# Side-chain swaps in a minibinder for an archaeal cyclophilin-like protein

The target is a cyclophilin TM1367-like domain-containing protein from Archaea.

Target sequence: MLKLLIRTRNGEYPADLDESDISSAIWFLSSPEFSAEANQVSGLYYFELPLDPLVKGEEKEKFETGDICWWPKVNAMVIFYGPTPLSGEDGKPVWKFPLIKIGRLTGDFSDMDDAGDRQKFTLVQEI

Starting 85-residue binder: SSEQFAKYQMESLKMRSKDENPEIRKLSKKFMPKLRELMKEFEKAKKEVEGDPEAYKKMDEEFQEKLAKLQVQWYHAAAAIKKAQ

Modelled complex:
């Protein structure tokens, strides 16, 4: 697993990424760090990265809370922290567009909603 | 693009060649020539498939896979150094 730290105005959120081509590209981009402005939708953040990686992996639309995904159509990272507008009664995140799971948050992210819309998220490469 | 991925890898290795950890510095300096050779291989392959979009796409995918393998090798070596310390 590739180790990543997500720094926000609300705190730091540790994450693990898989060793896919997508994850490798993100992890190298984050050396020593890389910042993007996040967009918030209920239950998730997404932000575009200046990457166009080789797209391999299972595309799906339903995930677990805490999952980190790649959105190939727009070259964006998606971080799920709670139920989304399309979630069913089980509260599991659902996105309208196909995503590829590339990792997950590994620490306490119960307050991640407070990081806020249109705020700087900084990706930090860790070993 | 594959050029961007190689650029980000090279920039990461340059930063890590100045890392506080002397073993990470040494490791990163060993990997820079490996990446340069792979980039030379890619530039040569690009010329061979110029004007053939399907051949270019396949060559580009293979190059991205080789880049990722090199990155994973560096990461595992770096993680082993830190675990031993």

The target's site includes helical residues D21, S24, A25, W27, F28 and L29, strand residues L2 and Q125, and loop residues such as E19, S31, P32, L54, K56 and I127. The binder faces it with helix 1 (contacts from position 5 to 16) and helix 3 (61 to 82).

Every structure and outcome here is computed, and none is measured. Each round makes swaps in the template, the best binder so far. Residues belong to the binder unless marked as the target's.

## Round 1: R16→I, E65→D, K82→V

What follows from changing three charged residues?

Binding is predicted to be much weaker. In the template, R16 hydrogen-bonds to target Q125, E65 forms a salt bridge with target K56, and K82 rests on target I127. The variant cannot be placed reliably, perhaps because its shorter side chains miss these partners.

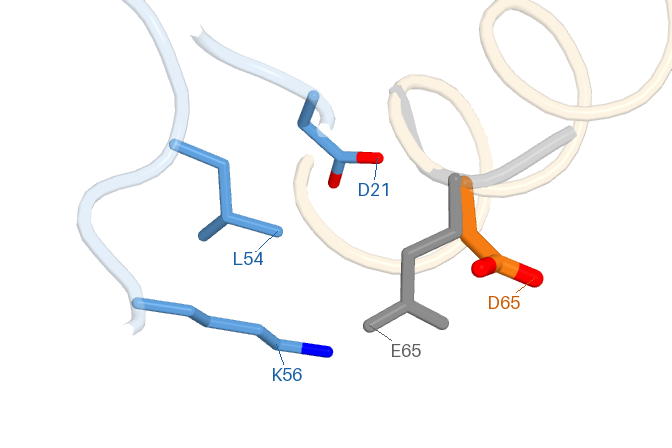
E65→D overlaid on the template's pose, with the old side chain gray, the new one orange, and target D21, L54 and K56 blue. Here and below, any dashes link polar atoms that lie close in one sampled model; the text goes by what most predictions agree on, which may be fewer bonds.

## Round 2: R16→K, D19→S, Q71→Y

How does the binder fare with K16, S19 and Y71?

It is predicted to bind far more weakly, with no dependable docking. Loop residue D19 has no lasting target contact, so likelier causes are tyrosine crowding target S24 and F28, where Q71 sits, or lysine losing the bond to target Q125.

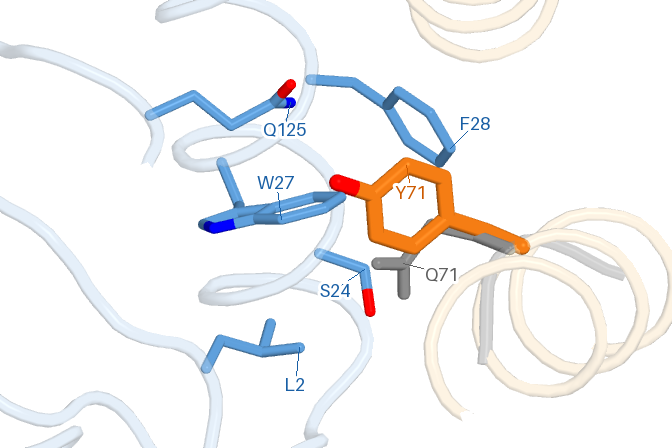
Q71→Y overlaid on the template's pose near target S24, W27 and F28.

## Round 3: Y8→P, A68→S, V72→I

What do P8, S68 and I72 do together?

The design is predicted to bind more tightly and becomes the template. P8 gives up tyrosine's contacts with target P50 and L51, but keeps target L29 and reaches target F28. S68 adds a hydroxyl that hydrogen-bonds to target D21, while I72 still touches target E19. The new bond plausibly helps, though no swap is isolated.

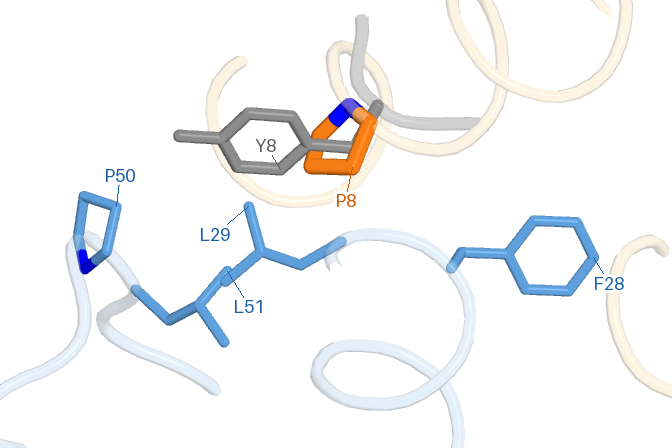
Y8→P with target F28, L29, P50 and L51.

## Round 4: E65→P, Y75→W

How does helix 3 take proline and tryptophan?

Predicted binding is much weaker. P65 touches target L54 but loses the salt bridge to target K56, and may distort the helix. W75 retains tyrosine's nonpolar contacts without its hydrogen bond to the backbone of target M1. P8 also leaves target F28 and L29.

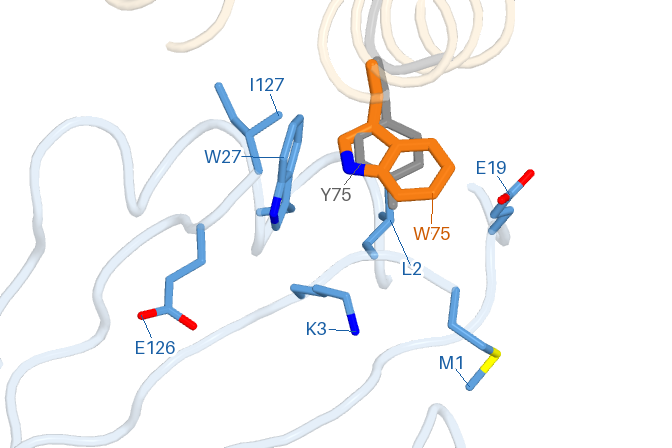
Y75→W with target M1, L2 and W27.

## Round 5: Q4→M, S12→L

What if two polar residues in helix 1 turn hydrophobic?

The variant is expected to bind far more weakly, and its placement is uncertain. Neither new side chain can replace the hydrogen bonds from Q4 to target D52's backbone and from S12 to target S31, which may explain the drop.

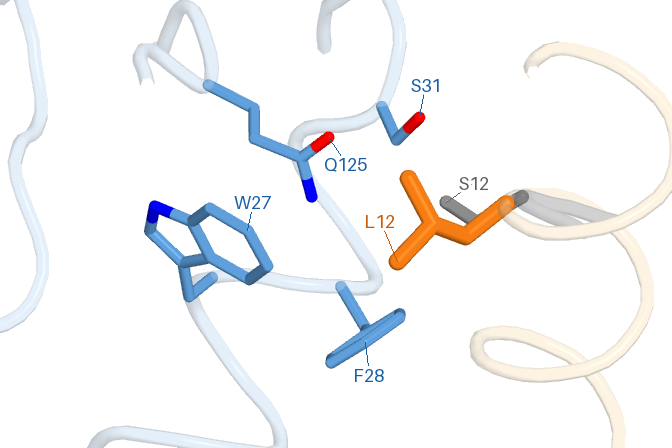
S12→L overlaid on the template's pose near target F28 and S31.

## Round 6: F5→H, Q9→R

What comes of histidine at 5 and arginine at 9?

Modelled binding weakens sharply, leaving no trustworthy arrangement. In the template, F5 lies against target D21 and A25, and Q9 against target F28. A more polar ring and a new charge may suit this partly hydrophobic patch poorly.

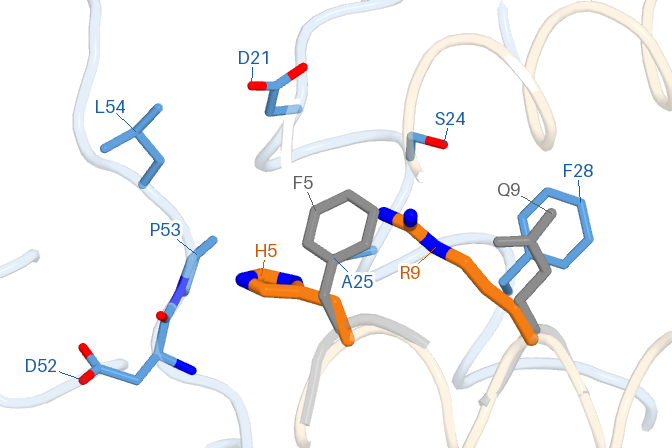
F5→H and Q9→R overlaid on the template's pose near target D21, A25 and F28.

## Round 7: I72→L, Y75→V

How do L72 and V75 compare with the template?

This pair is predicted to bind more weakly. L72 keeps the contact with target E19. V75 touches target L2, W27 and F28 but has no hydroxyl for target M1's backbone, a likely cost. Q71 also loses its hydrogen bond to target S24.

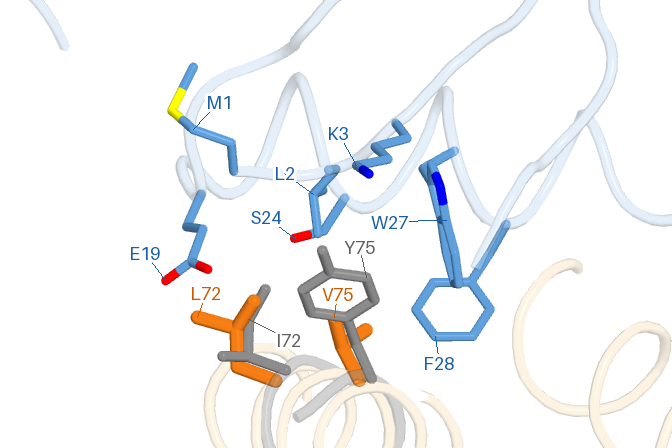
Y75→V and I72→L with target M1, L2, E19 and W27.

## Round 8: S1→Y, S12→A, Y75→V

What happens when V75 comes with Y1 and A12?

Predicted binding is weaker. At the chain's tip, Y1 leans on target D52 where S1 makes a backbone hydrogen bond. A12 keeps target F28 but loses the bond to target S31, and V75 again loses target M1. Nonpolar contact apparently cannot replace these bonds.

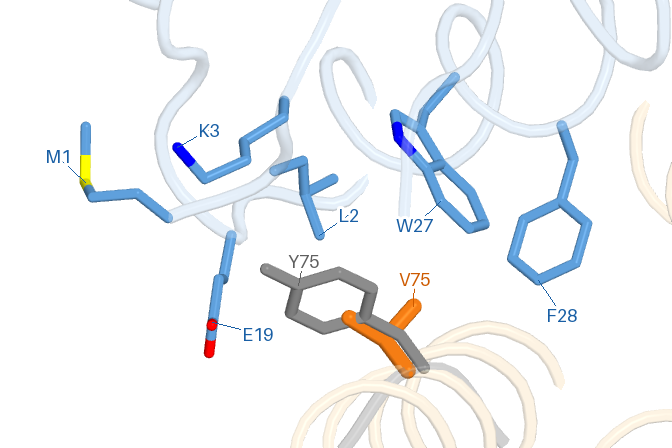
Y75→V with target M1, L2, W27 and F28.

## Round 9: Q4→E, Q71→H, I72→L

What does replacing two glutamines do alongside L72?

The design is computed to bind more weakly. E4 loses target L51 and only grazes target D52, lacking the amide that donates to its backbone. H71 stays on target F28 without bonding to target S24, while L72 keeps target E19. Either lost hydrogen bond could contribute.

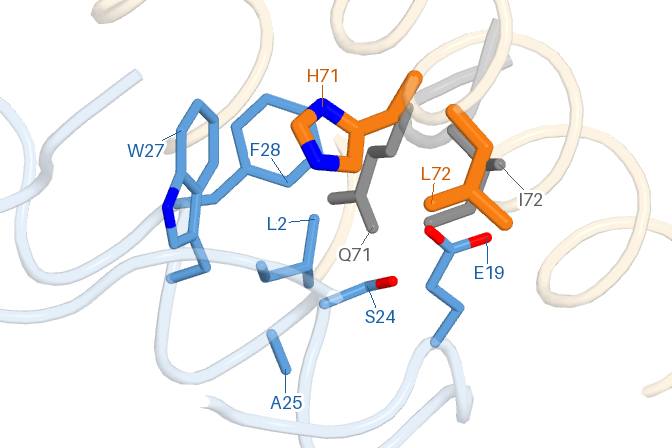
Q71→H and I72→L with target E19, S24 and F28.

## Round 10: E65→D, I72→H

How do a shorter acid at 65 and histidine at 72 perform?

Binding is expected to be weaker. H72 hydrogen-bonds to target S24 and target E19's backbone, while Q71 loses its bond to that serine. D65 drops the salt bridge to target K56 and sits near target D21, where repulsion may outweigh the gains.

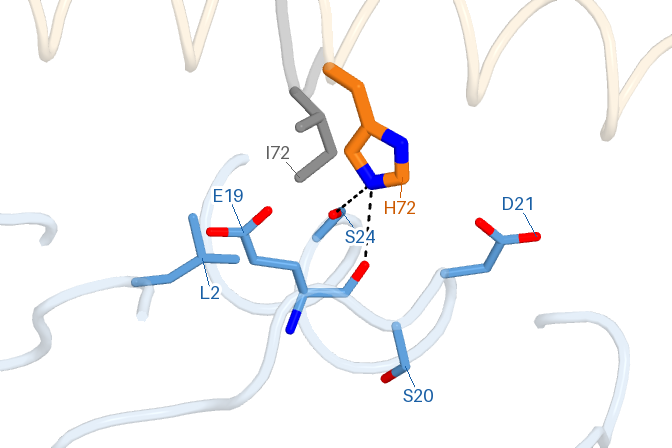
I72→H with target E19, D21 and S24.

## Round 11: E61→K, E65→G

What if two glutamates become lysine and glycine?

The variant is predicted to bind much more weakly and finds no reliable position. E61 normally contacts target L54. Lysine there could repel nearby target K56, while glycine removes the salt bridge and may loosen helix 3.

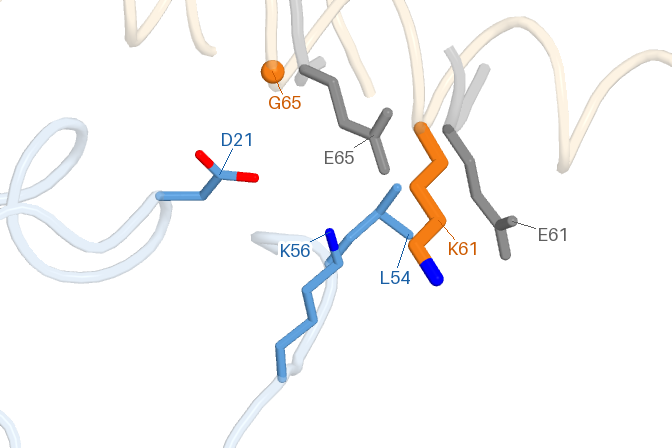
E61→K and E65→G with target D21, L54 and K56.

## Round 12: W74→R, K82→I

What is the effect of R74 with I82?

Computed binding is far weaker, with no credible docking. W74 covers target W27, F28 and I127, and K82 also touches the last of these. Putting charged arginine on that hydrophobic surface is a plausible cause.

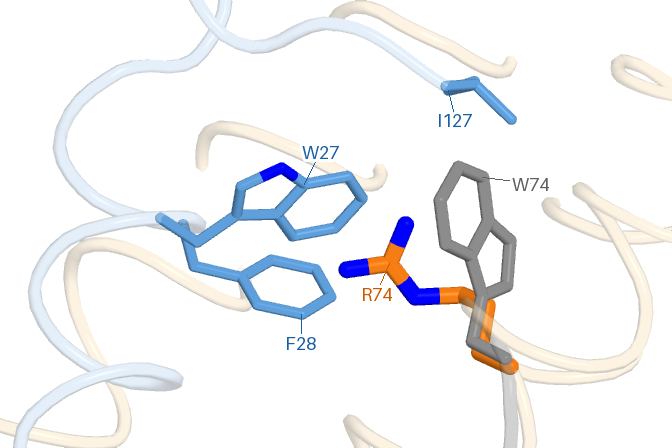
W74→R overlaid on the template's pose near target W27, F28 and I127.

## Round 13: P8→V, M15→I

How does helix 1 respond to valine and isoleucine?

The binder is modelled to bind much more weakly, in an uncertain orientation. P8 meets target F28 and L29, and M15 meets target S31 and P32. Both replacements branch close to the backbone and may fit these spots awkwardly.

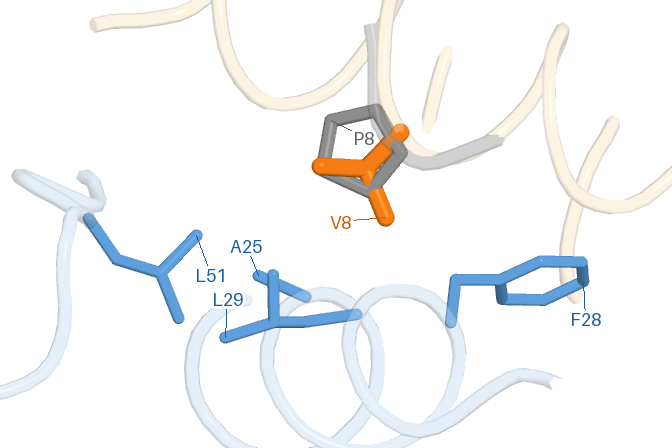
P8→V overlaid on the template's pose near target F28 and L29.

## Round 14: S2→A, M15→F

What about alanine at 2 and phenylalanine at 15?

Predicted binding is tighter, and both swaps join the template. Position 2 has no persistent target contact either way. F15 loses target S31 but keeps target P32, and aromatic rings often pair well with proline. Since Q64 also loses its hydrogen bond to target L54's backbone, the contacts alone do not explain the gain.

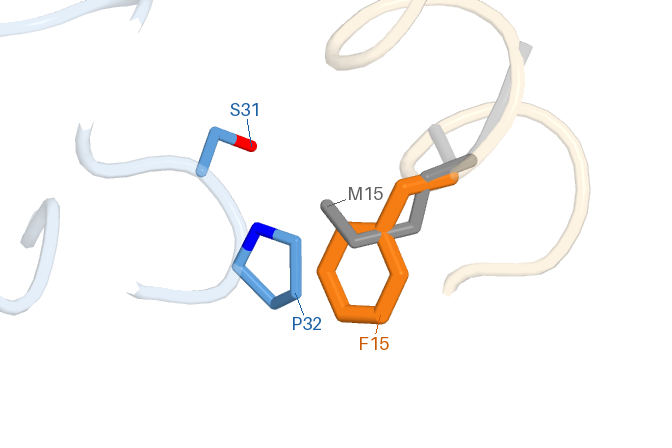
M15→F with target S31 and P32.

## Round 15: F5→G, A78→G

What does a glycine in each contacting helix do?

Expected binding is far weaker, and the complex is poorly defined. F5's ring, which touches target D21 and A25, is gone, as is A78's faint contact with target I127. Glycine may also destabilize both helices.

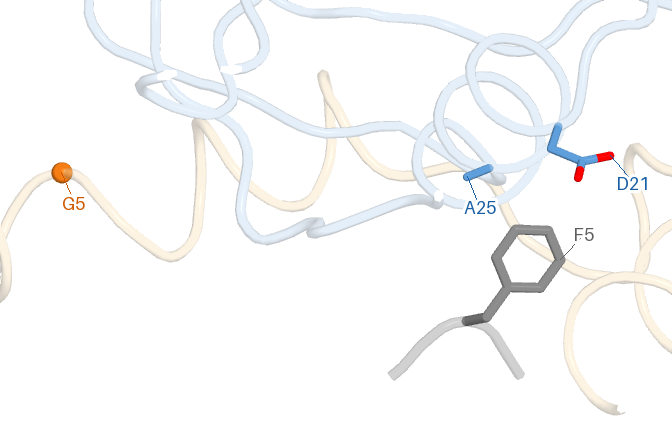
F5→G overlaid on the template's pose near target D21 and A25.

## Round 16: Q71→G, I72→L

How does glycine at 71 combine with leucine at 72?

The design is predicted to bind much more tightly and becomes the template. G71 gives up glutamine's bond to target S24 and only brushes target F28. L72 reaches target L2 as well as target E19. Q64 regains its bond to target L54, while F5 leaves target A25.

L72 also appears in the weaker predictions of rounds 7 and 9, so context seems to matter. Removing bulk at 71 may let helix 3 settle closer.

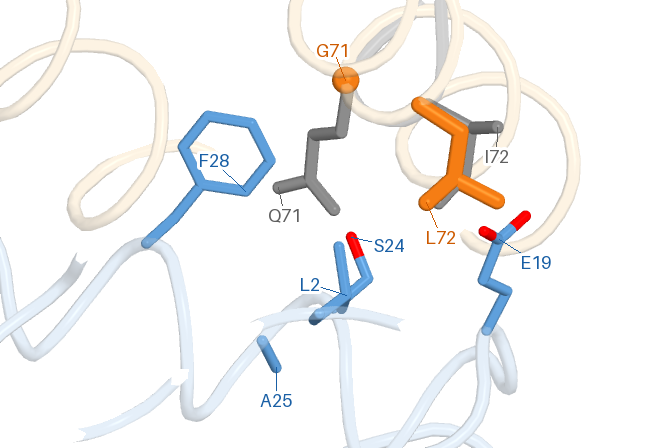
I72→L and Q71→G with target L2, E19, S24 and F28.

## Round 17: R16→P, Q64→E, A78→S

Where do P16, E64 and S78 lead?

Predicted binding falls steeply, and no placement is convincing. P16 and E64 lack the side-chain donors that bond to target Q125 and L54, and S78 brings polarity beside target I127. Any of these could contribute.

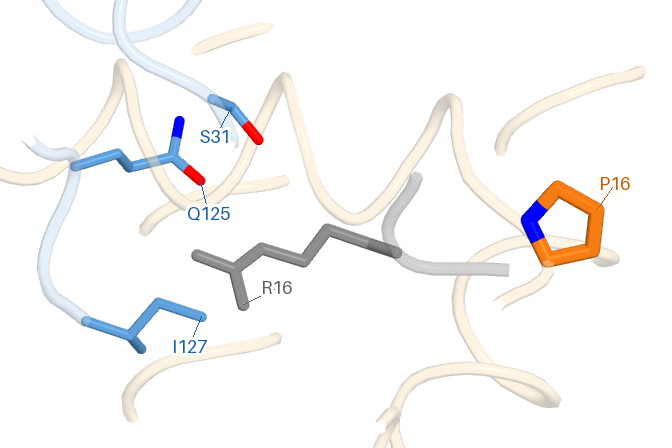
R16→P overlaid on the template's pose near target Q125 and I127.

## Round 18: S12→F, G71→H

What if two small residues acquire rings?

The variant is computed to bind far more weakly, without a dependable fit. S12 and G71 both adjoin target F28, where rings may clash, and F12 cannot keep serine's hydrogen bond to target S31.

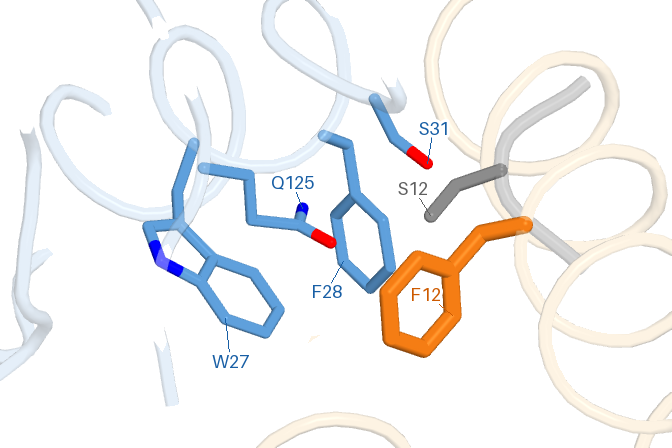
S12→F with target W27, F28, S31 and Q125.

## Round 19: S12→E, A78→I

How do glutamate at 12 and isoleucine at 78 fare?

Binding is predicted to be much weaker, with the docking unresolved. S12 sits against target F28 and S31, and A78 against target I127. Both spaces may be too small, and glutamate's charge could be costly to bury.

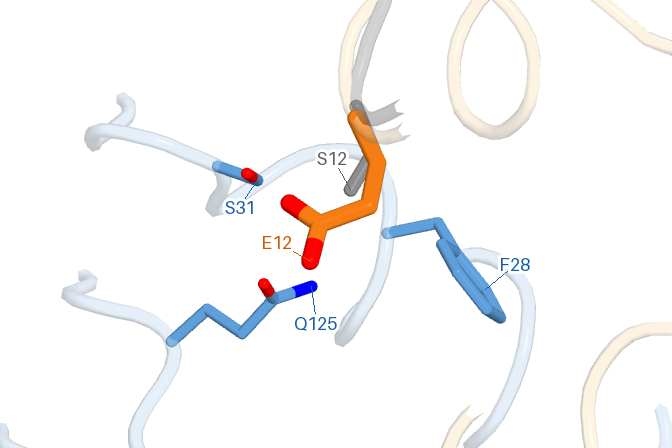
S12→E overlaid on the template's pose near target F28, S31 and Q125.

## The resulting binder: S2→A, Y8→P, M15→F, A68→S, Q71→G, V72→L

The round 16 design is the best overall. It is predicted to bind much more tightly than the start, with a confidently modelled interface.

Final sequence: SAEQFAKPQMESLKFRSKDENPEIRKLSKKFMPKLRELMKEFEKAKKEVEGDPEAYKKMDEEFQEKLSKLGLQWYHAAAAIKKAQ

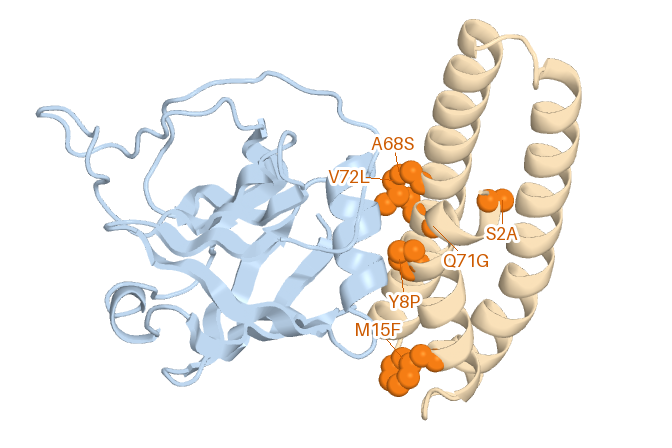
The final complex, with the target pale blue, the binder pale orange and side chains that differ from the start as orange spheres.

## What this target wants

Because swaps come in groups, single-position preferences are inferences. On helix 1, the predictions favor P8 and Q9 against target F28, a small hydroxyl at 12 for target S31, an aromatic ring at 15 for target P32, and arginine at 16 for target Q125.

On helix 3, they favor an amide at 64 for target L54's backbone, glutamate's reach at 65 for target K56, and serine at 68 for target D21. Glycine at 71 pairs with leucine at 72 near target L2. W74 covers target W27, F28 and I127, while Y75 supplies both a ring and a hydrogen bond to target M1.

The predictions disfavor designs that put bulk at 12 or 71, shorten or remove the acid at 65, place a charge at 74, or replace F5, R16 or Y75. Glycine and proline depend on location: they accompany predicted gains at 71 and 8, but large losses at 5, 16, 65 and 78.